# Mutating a helical minibinder against a Halorussus DUF7718 protein

The starting design was an 83-residue minibinder whose second and third helices lay against a DUF7718 family protein from Halorussus.

Target sequence: MPTFNYRYGVGSYRAKEYQIGVRAEPEVYDRESFAVVLFYTRSNGEYVEVAKIDDSEHEEGTVHFDRYYRADGANRKDFDVDVDSLFEAEDLVKDNWRRYARLYEENHEGQD

Starting design: NLKERLEKLKEYIKSLDKNITDETAKGRILRELFEIQDEIKKEFKDKPEKIEELKKLHEFIEKAPNNKKDFLEMVDYDIEILQ

Folding the sequences together gives this model.
């Protein structure tokens, strides 16, 4: 599990405890970049990312959404996400966490 | 309203044990504090004295304290900045 500036549980889905973790560099107050991650930890300690909004710089844009819950999620970044701040990104993930968890289970259960 | 958010946060923190060991409780406090401070920074961007006060408080928050007293002091300081 990476280090987060803060993290908290958002609920359970199919016996998995989902959390949101937030990273900001160099720090939250004077952040130059951020990431908001929806994740859970398997019973063996394996860290699983389900969704991530991340402000790292890319040629296509600055903010992107890694939708790992999609069947092709590891291979695609969406640059059309419309959030203006870390906290808007966090709220988007928080408001949708159960849907992302359901889609992850549907698309990845039995595939790995 | 920011002041109402801070007063609600204060009551939540008062309801907790002296040492906050629950990562979710700590995370919820930090998330609320950081968001409120971001809004204070925006509201007072043209008032460098207020921004300097907020910066000092932020340095304390980034140490991620885990006791009730420290979080209550942070909330009270934010309320004071708003006045």
């Amino acid at each position: 599990m990476p280090t987060f500036n803060y993290r908290y549980g958002v609920g359970s889905y199919r016996a998995k405890e989902y959390q949101i973790g937030v990273r900001a560099e160099p720090e939250v107050y004077d952040r130059e970049s951020f990431a908001v991650v929806l994740f859970y930890t398997r019973s063996n300690g394996e860290y699983v990312e389900v969704a991530k909004i991340d402000d790292s710089e890319h040629e296509e844009g600055t903010v992107h959404f890694d939708r790992y819950y999609r069947a092709d999620g590891a291979n695609r970044k969406d640059f059309d996400v419309d959030v203006d701040s870390l906290f808007e990104a966090e709220d988007l993930v928080k408001d949708n966490w159960r849907r992302y968890a359901r889609l992850y289970e549907e698309n990845h259960e039995g595939q790995d | 309203n920011l002041k109402e958010r801070l007063e609600k946060l204060k009551e939540y923190i008062k309801s907790l044990d002296k040492n906050i060991t629950d990562e979710t409780a700590k995370g919820r406090i930090l998330r609320e504090l950081f968001e409120i401070q971001d809004e204070i920074k925006k509201e007072f961007k043209d008032k460098p004295e207020k921004i300097e006060e907020l910066k000092k408080l932020h340095e304390f928050i980034e140490k991620a304290p885990n006791n009730k007293k420290d979080f209550l002091e942070m909330v009270d300081y934010d309320i004071e900045i708003l006045q």

Binder helix 2 ran from the target's strand residues Y6 to G9 across to its helical F87. Binder R31 formed salt bridges with target E90 and D91, and binder D38 paired with the target's own R31. Helix 3 rested on target loop residue Y29.

All structures and effects came from comparing computed models, and none was measured.

## R31E, F34W, E35I, E62Y

Following these mutations, the binder was predicted to bind far more weakly than the start. No reliable pose emerged. Binder R31E put an acid where target E90 and D91 had met a base, which plausibly caused repulsion, although the other mutations may have contributed.

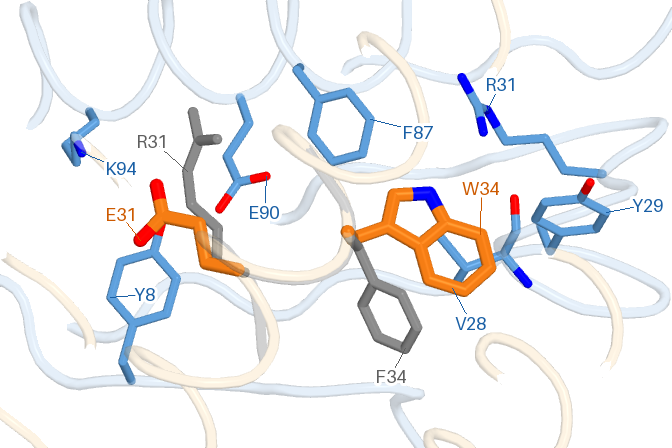
R31E and F34W laid onto the earlier pose near target F87 and E90, with old side chains gray, new ones orange and target residues blue. These views use one predicted model apiece and draw its polar contacts as dashes; a bond that most other predictions lack is treated as absent in the text.

## L30A, R31G, I51L, E62H

The way I saw it, this set was a large loss for predicted binding. The binder could not be placed confidently. Its L30 and R31 had both leaned on target Y6, so truncating them presumably removed that packing along with the arginine's salt bridges.

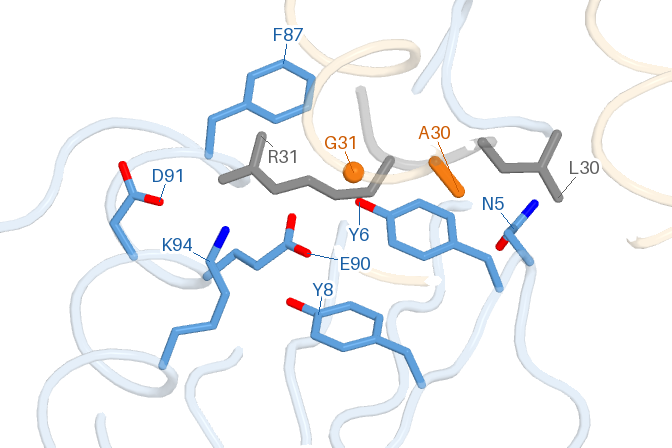
R31G and L30A near target Y6, E90 and D91.

## T24F, G27Y, R28F, H58S

In silico, these mutations sharply lowered expected affinity. Binder Y27 reached target Y6 and Y8 and hydrogen-bonded to E90 and K94. However, binder positions 24 and 28 left target Y8, and binder L30 and R31 left target Y6. A ring replacing glycine may have pushed helix 2 off its seat.

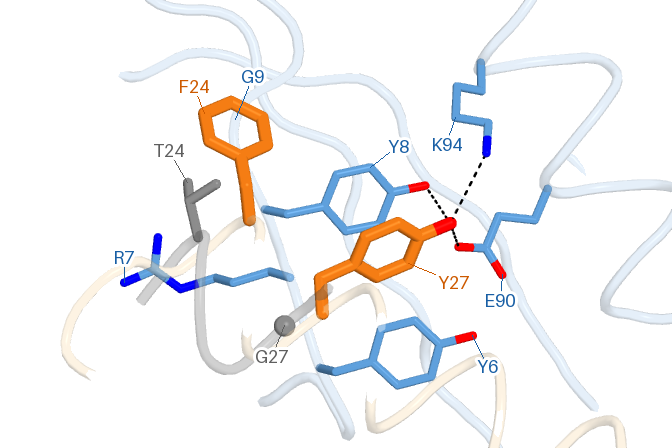
G27Y and T24F near target Y6, Y8, E90 and K94.

## L16E, R28I, H58I, A64G

Following these mutations, predicted binding was about as strong as before, and the start remained the incumbent. Binder I28 lay against target Y8 as arginine had, suggesting that this contact needed no charge. Binder positions 54 and 58 let go of target Y29 while Q37 and I51 picked it up. Positions 16 and 64 stayed off the interface.

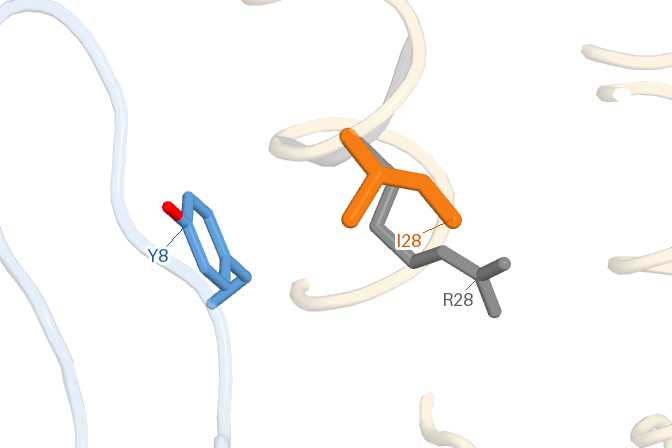
R28I beside target Y8.

## E23Y, R31A, E35L, I51V

I read this variant as a heavy loss for modelled binding. It gave no trustworthy pose to inspect. Alanine at binder position 31 could not pair with target E90 and D91, a likely cause that was not separated from the others.

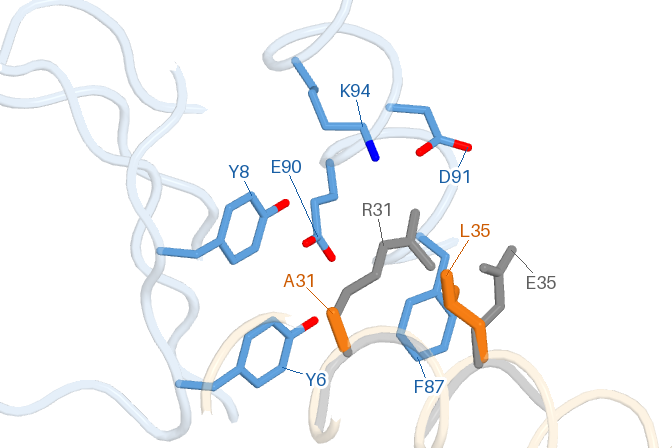
R31A and E35L laid onto the earlier pose near target F87, E90 and D91.

## R31V, E35R, D38N, H58Q

Computed affinity fell steeply with these mutations. The binder's placement became uncertain. R31V and D38N removed the charges behind its salt bridges, and a new arginine at position 35, which had faced target F87, apparently did not compensate.

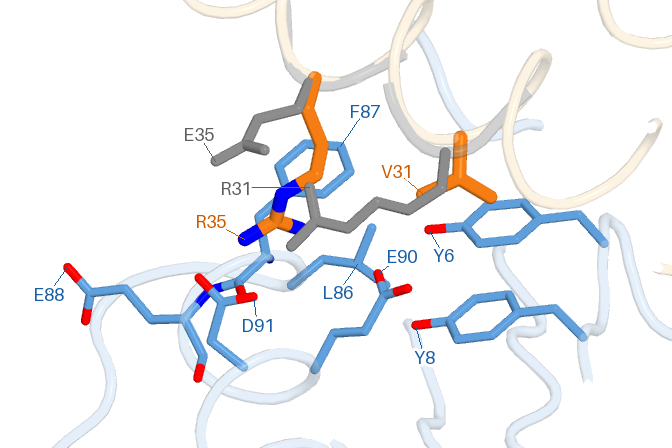
R31V and E35R laid onto the earlier pose near target F87, E88 and D91.

## K10R, T21K, R28L, Q37Y

Following these mutations, the binder was predicted to bind more strongly, and all four were carried forward in a new incumbent. Binder Y37 packed against target Y29, where glutamine had made no lasting contact, and binder L28 kept the contact with target Y8. Binder K55 gained a salt bridge to target D30, while binder K41 and L54 stopped packing against Y29.

Binder R10 and K21 stayed clear of the target. Better nonpolar cover for the target's tyrosines seemed a reasonable explanation, though no mutation was isolated.

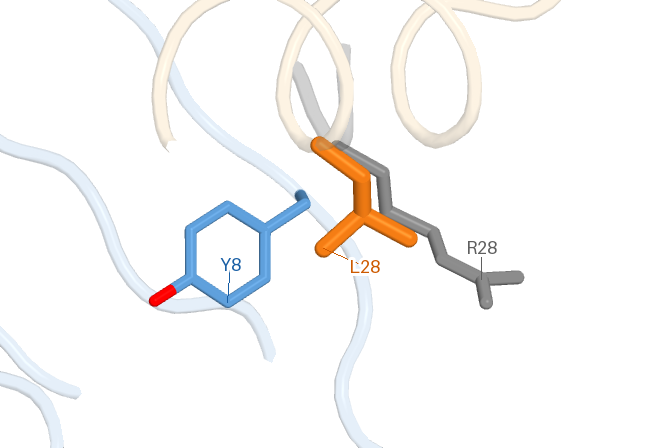
R28L beside target Y8.

## R31W, E35P, H58S, E62L

To my eye, this set was a major predicted loss against the new incumbent. Binder W31 touched target Y8, E90 and K94 but formed no salt bridges. Binder L62 gave up the hydrogen bonds that E62 had been making to target N5 and the backbone of V28 and Y29. Proline may also have strained helix 2.

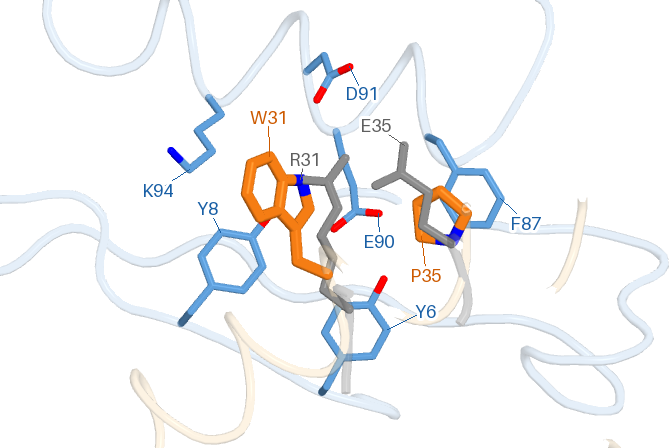
R31W and E35P near target Y8, F87, E90 and K94.

## E23W, G27I, Y37M, K55H

In silico, these mutations greatly reduced expected affinity. No dependable pose was found. The variant removed the binder tyrosine on target Y29 and the lysine paired with target D30, while binder I27 may have crowded the target strand.

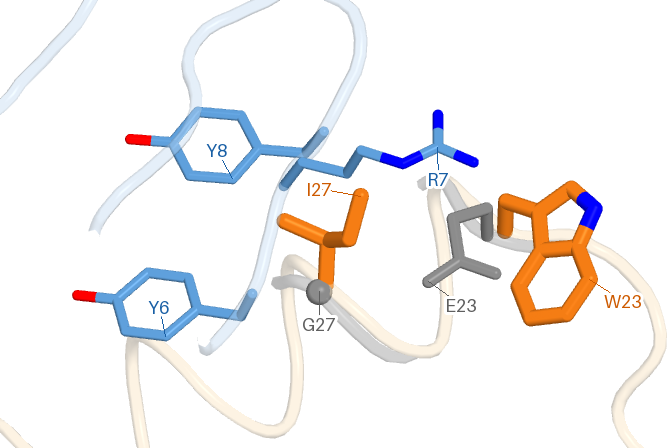
E23W and G27I laid onto the earlier pose near target Y6, R7 and Y8.

## E35P, D38I, K55E, E62V

Following these mutations, modelled binding was much weaker. Binder I38 lay against target Y29 and F87 but lost the salt bridge to target R31. Binder E55 no longer paired with target D30, and binder V62 lost steady contact altogether. The added nonpolar packing seemingly could not offset the missing polar links and a mid-helix proline.

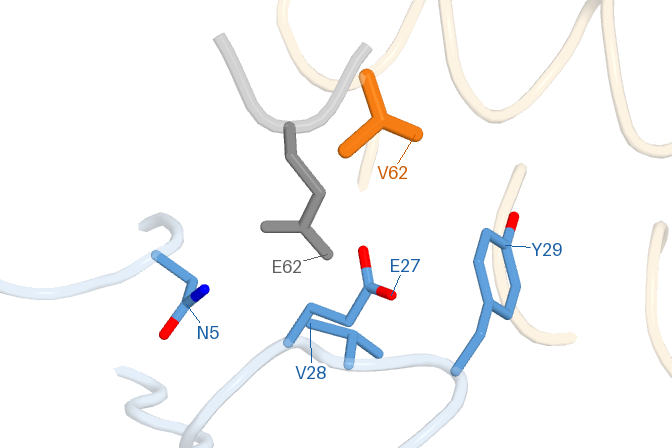
E62V near target N5, E27, V28 and Y29.

## G27A, R31E, F34L, E62R

As I saw it, this combination was a severe loss for predicted binding. Without a credible pose, contacts could not explain it. Charge reversal at binder position 31, opposite target E90 and D91, was again my main suspect.

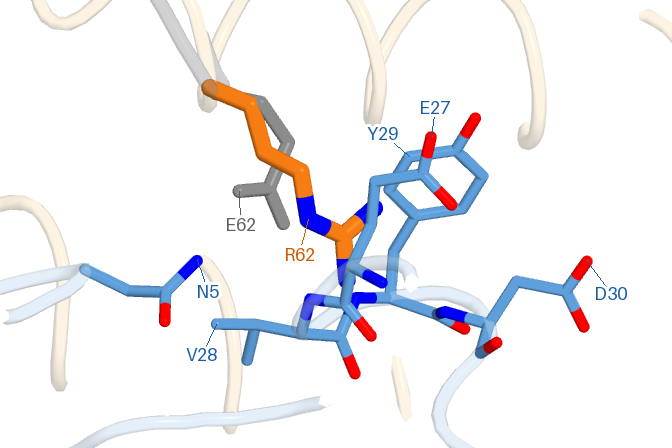
E62R laid onto the earlier pose near target N5, E27 and Y29.

## F34V

In silico, F34V raised expected affinity, and it joined the incumbent. The binder's phenylalanine had touched target Y6, V28 and F87. Valine kept V28 and F87 and exchanged Y6 for Y29, while binder R31 regained packing against target Y8. I inferred that the smaller hydrophobic side chain let helix 2 settle more comfortably among the target's rings.

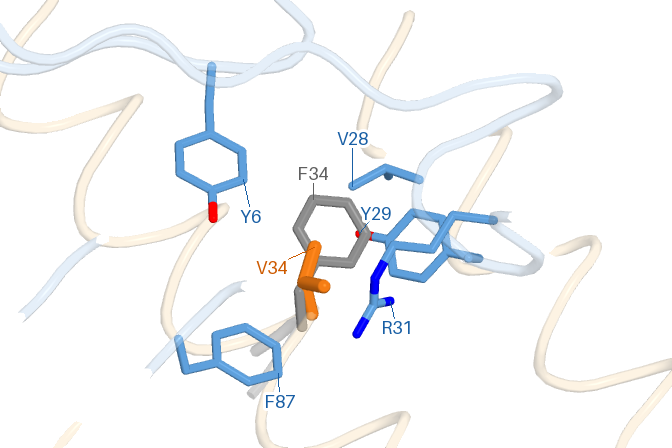
F34V among target Y6, V28, Y29 and F87.

## E35W

Following E35W, the binder was predicted to bind about as strongly as before, and the mutation was not kept. Tryptophan rested on target F87 just as glutamate had, and binder K55 lost its packing against target D30. The larger ring found no new partner, which may be why it added nothing.

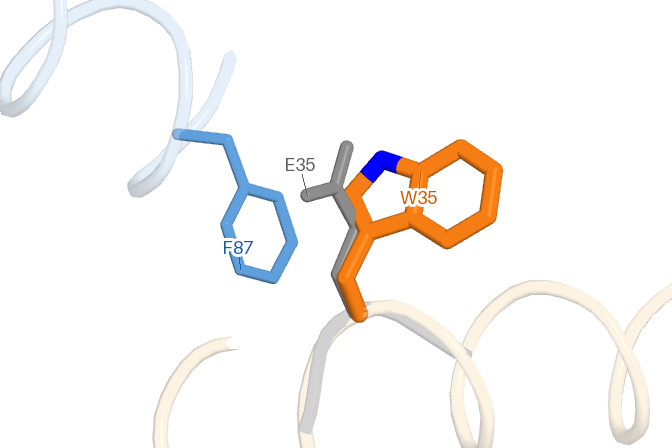
E35W beside target F87.

## G27W

I took G27W to be a large loss for computed binding. The variant had no convincing pose. Binder G27 had only grazed target Y6, R7 and Y8, but its lack of a side chain probably allowed the helix to approach that strand. This agreed with the earlier Y27 variant, in which the ring made contacts while its neighbours lost theirs.

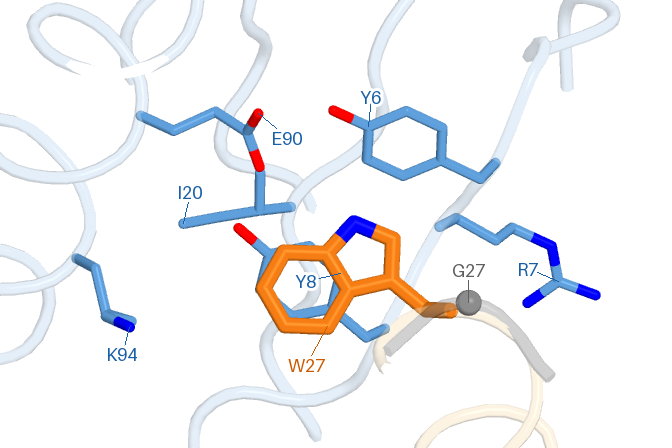
G27W laid onto the earlier pose near target Y6, R7 and Y8.

## H58F

In silico, H58F lowered expected affinity. Phenylalanine still met target Y29, and binder K41 gained a hydrogen bond to that residue's backbone. However, binder V34 lost its packing with target Y29, as did binder K55 with target D30. The larger, nonpolar ring may have disturbed the fit around this loop.

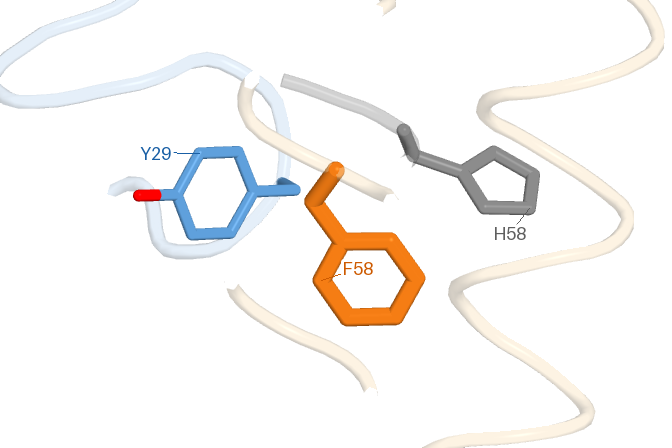
H58F beside target Y29.

## T24R, L28F, E35F, E59Q

Following these mutations, predicted binding was far weaker. Binder T24 had touched target Y8 and hydrogen-bonded to the G9 backbone, whereas R24 bonded to the backbone of target V10. Binder F28 and Q59 made no stable contact, F35 stayed on target F87, and binder R31 left target Y6 and Y8. Helix 2 appeared to have shifted along the strand.

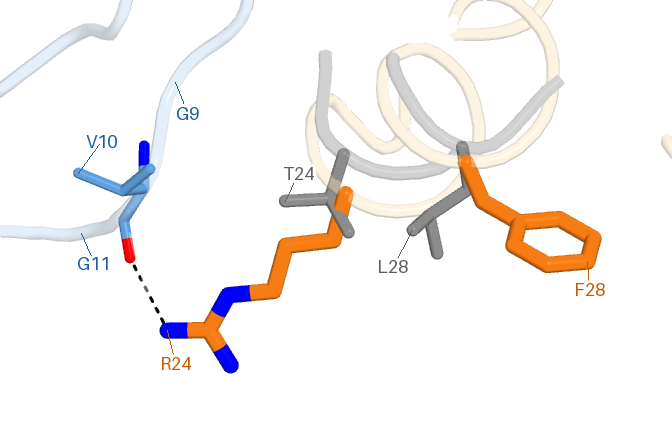
T24R and L28F near target G9, V10 and G11, with the old binder laid onto the new pose.

## E62V

The way I saw it, E62V was a loss for modelled binding. In this incumbent, binder E62 hydrogen-bonded to target N5. Valine touched target Y29 instead, and that nonpolar contact was apparently worth less than the bond.

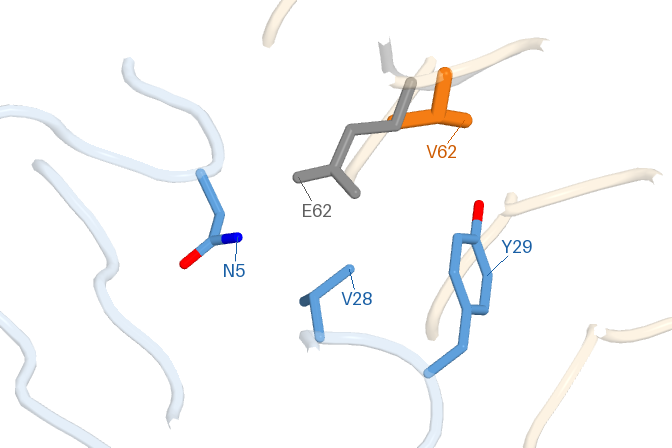
E62V near target N5, V28 and Y29.

## R31L

Computed affinity dropped sharply with R31L. Binder L31 retained packing against target Y6 and Y8 and added F87, but the salt bridges to E90 and D91 disappeared. With the aromatic contacts preserved, the loss pointed to charge pairing, consistent with the poor showing of every variant that replaced this arginine.

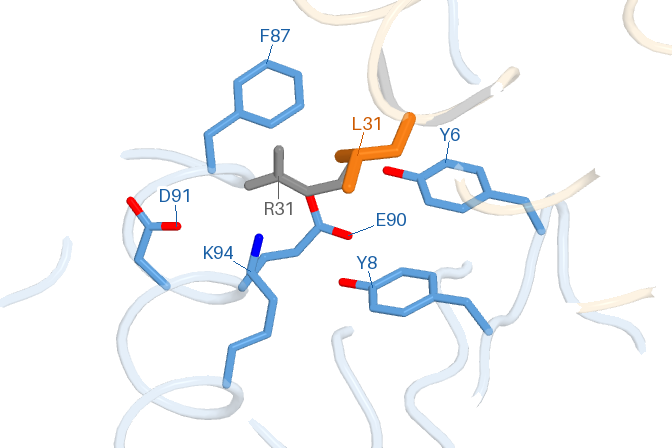
R31L near target Y6, Y8, F87, E90 and D91.

## The final design and what the target wants

The best design carried K10R, T21K, R28L, F34V and Q37Y. It had a confidently modelled interface and was predicted to bind better than the start.

Final design: NLKERLEKLREYIKSLDKNIKDETAKGLILRELVEIYDEIKKEFKDKPEKIEELKKLHEFIEKAPNNKKDFLEMVDYDIEILQ

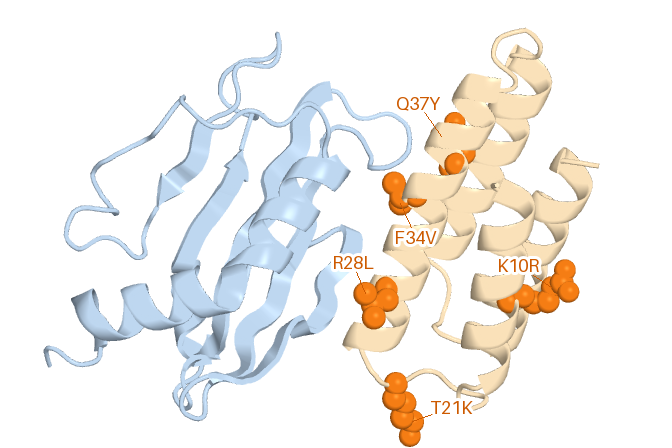
The whole final complex, with the target pale blue, the binder pale orange and side chains that differ from the start as orange spheres.

The predictions favored an interface centred on binder helix 2, with arginine at position 31 pairing with target E90 and D91. They preferred glycine at binder position 27 beside the strand, and compact valine over phenylalanine at 34. Binder T24 and L28 on target Y8, binder Y37 on target Y29, and binder D38 opposite target R31 belonged to the favored arrangement, though these positions were only changed in groups.

On helix 3, the predictions favored histidine over phenylalanine at 58 and a hydrogen-bonding glutamate over valine at 62, with binder K55 facing target E27 and D30. They argued against removing the binder's charge at 31 or adding bulk at 27 and, less cleanly, against large side chains at 24 or proline at 35. Tryptophan at 35 was tolerated but brought no predicted gain.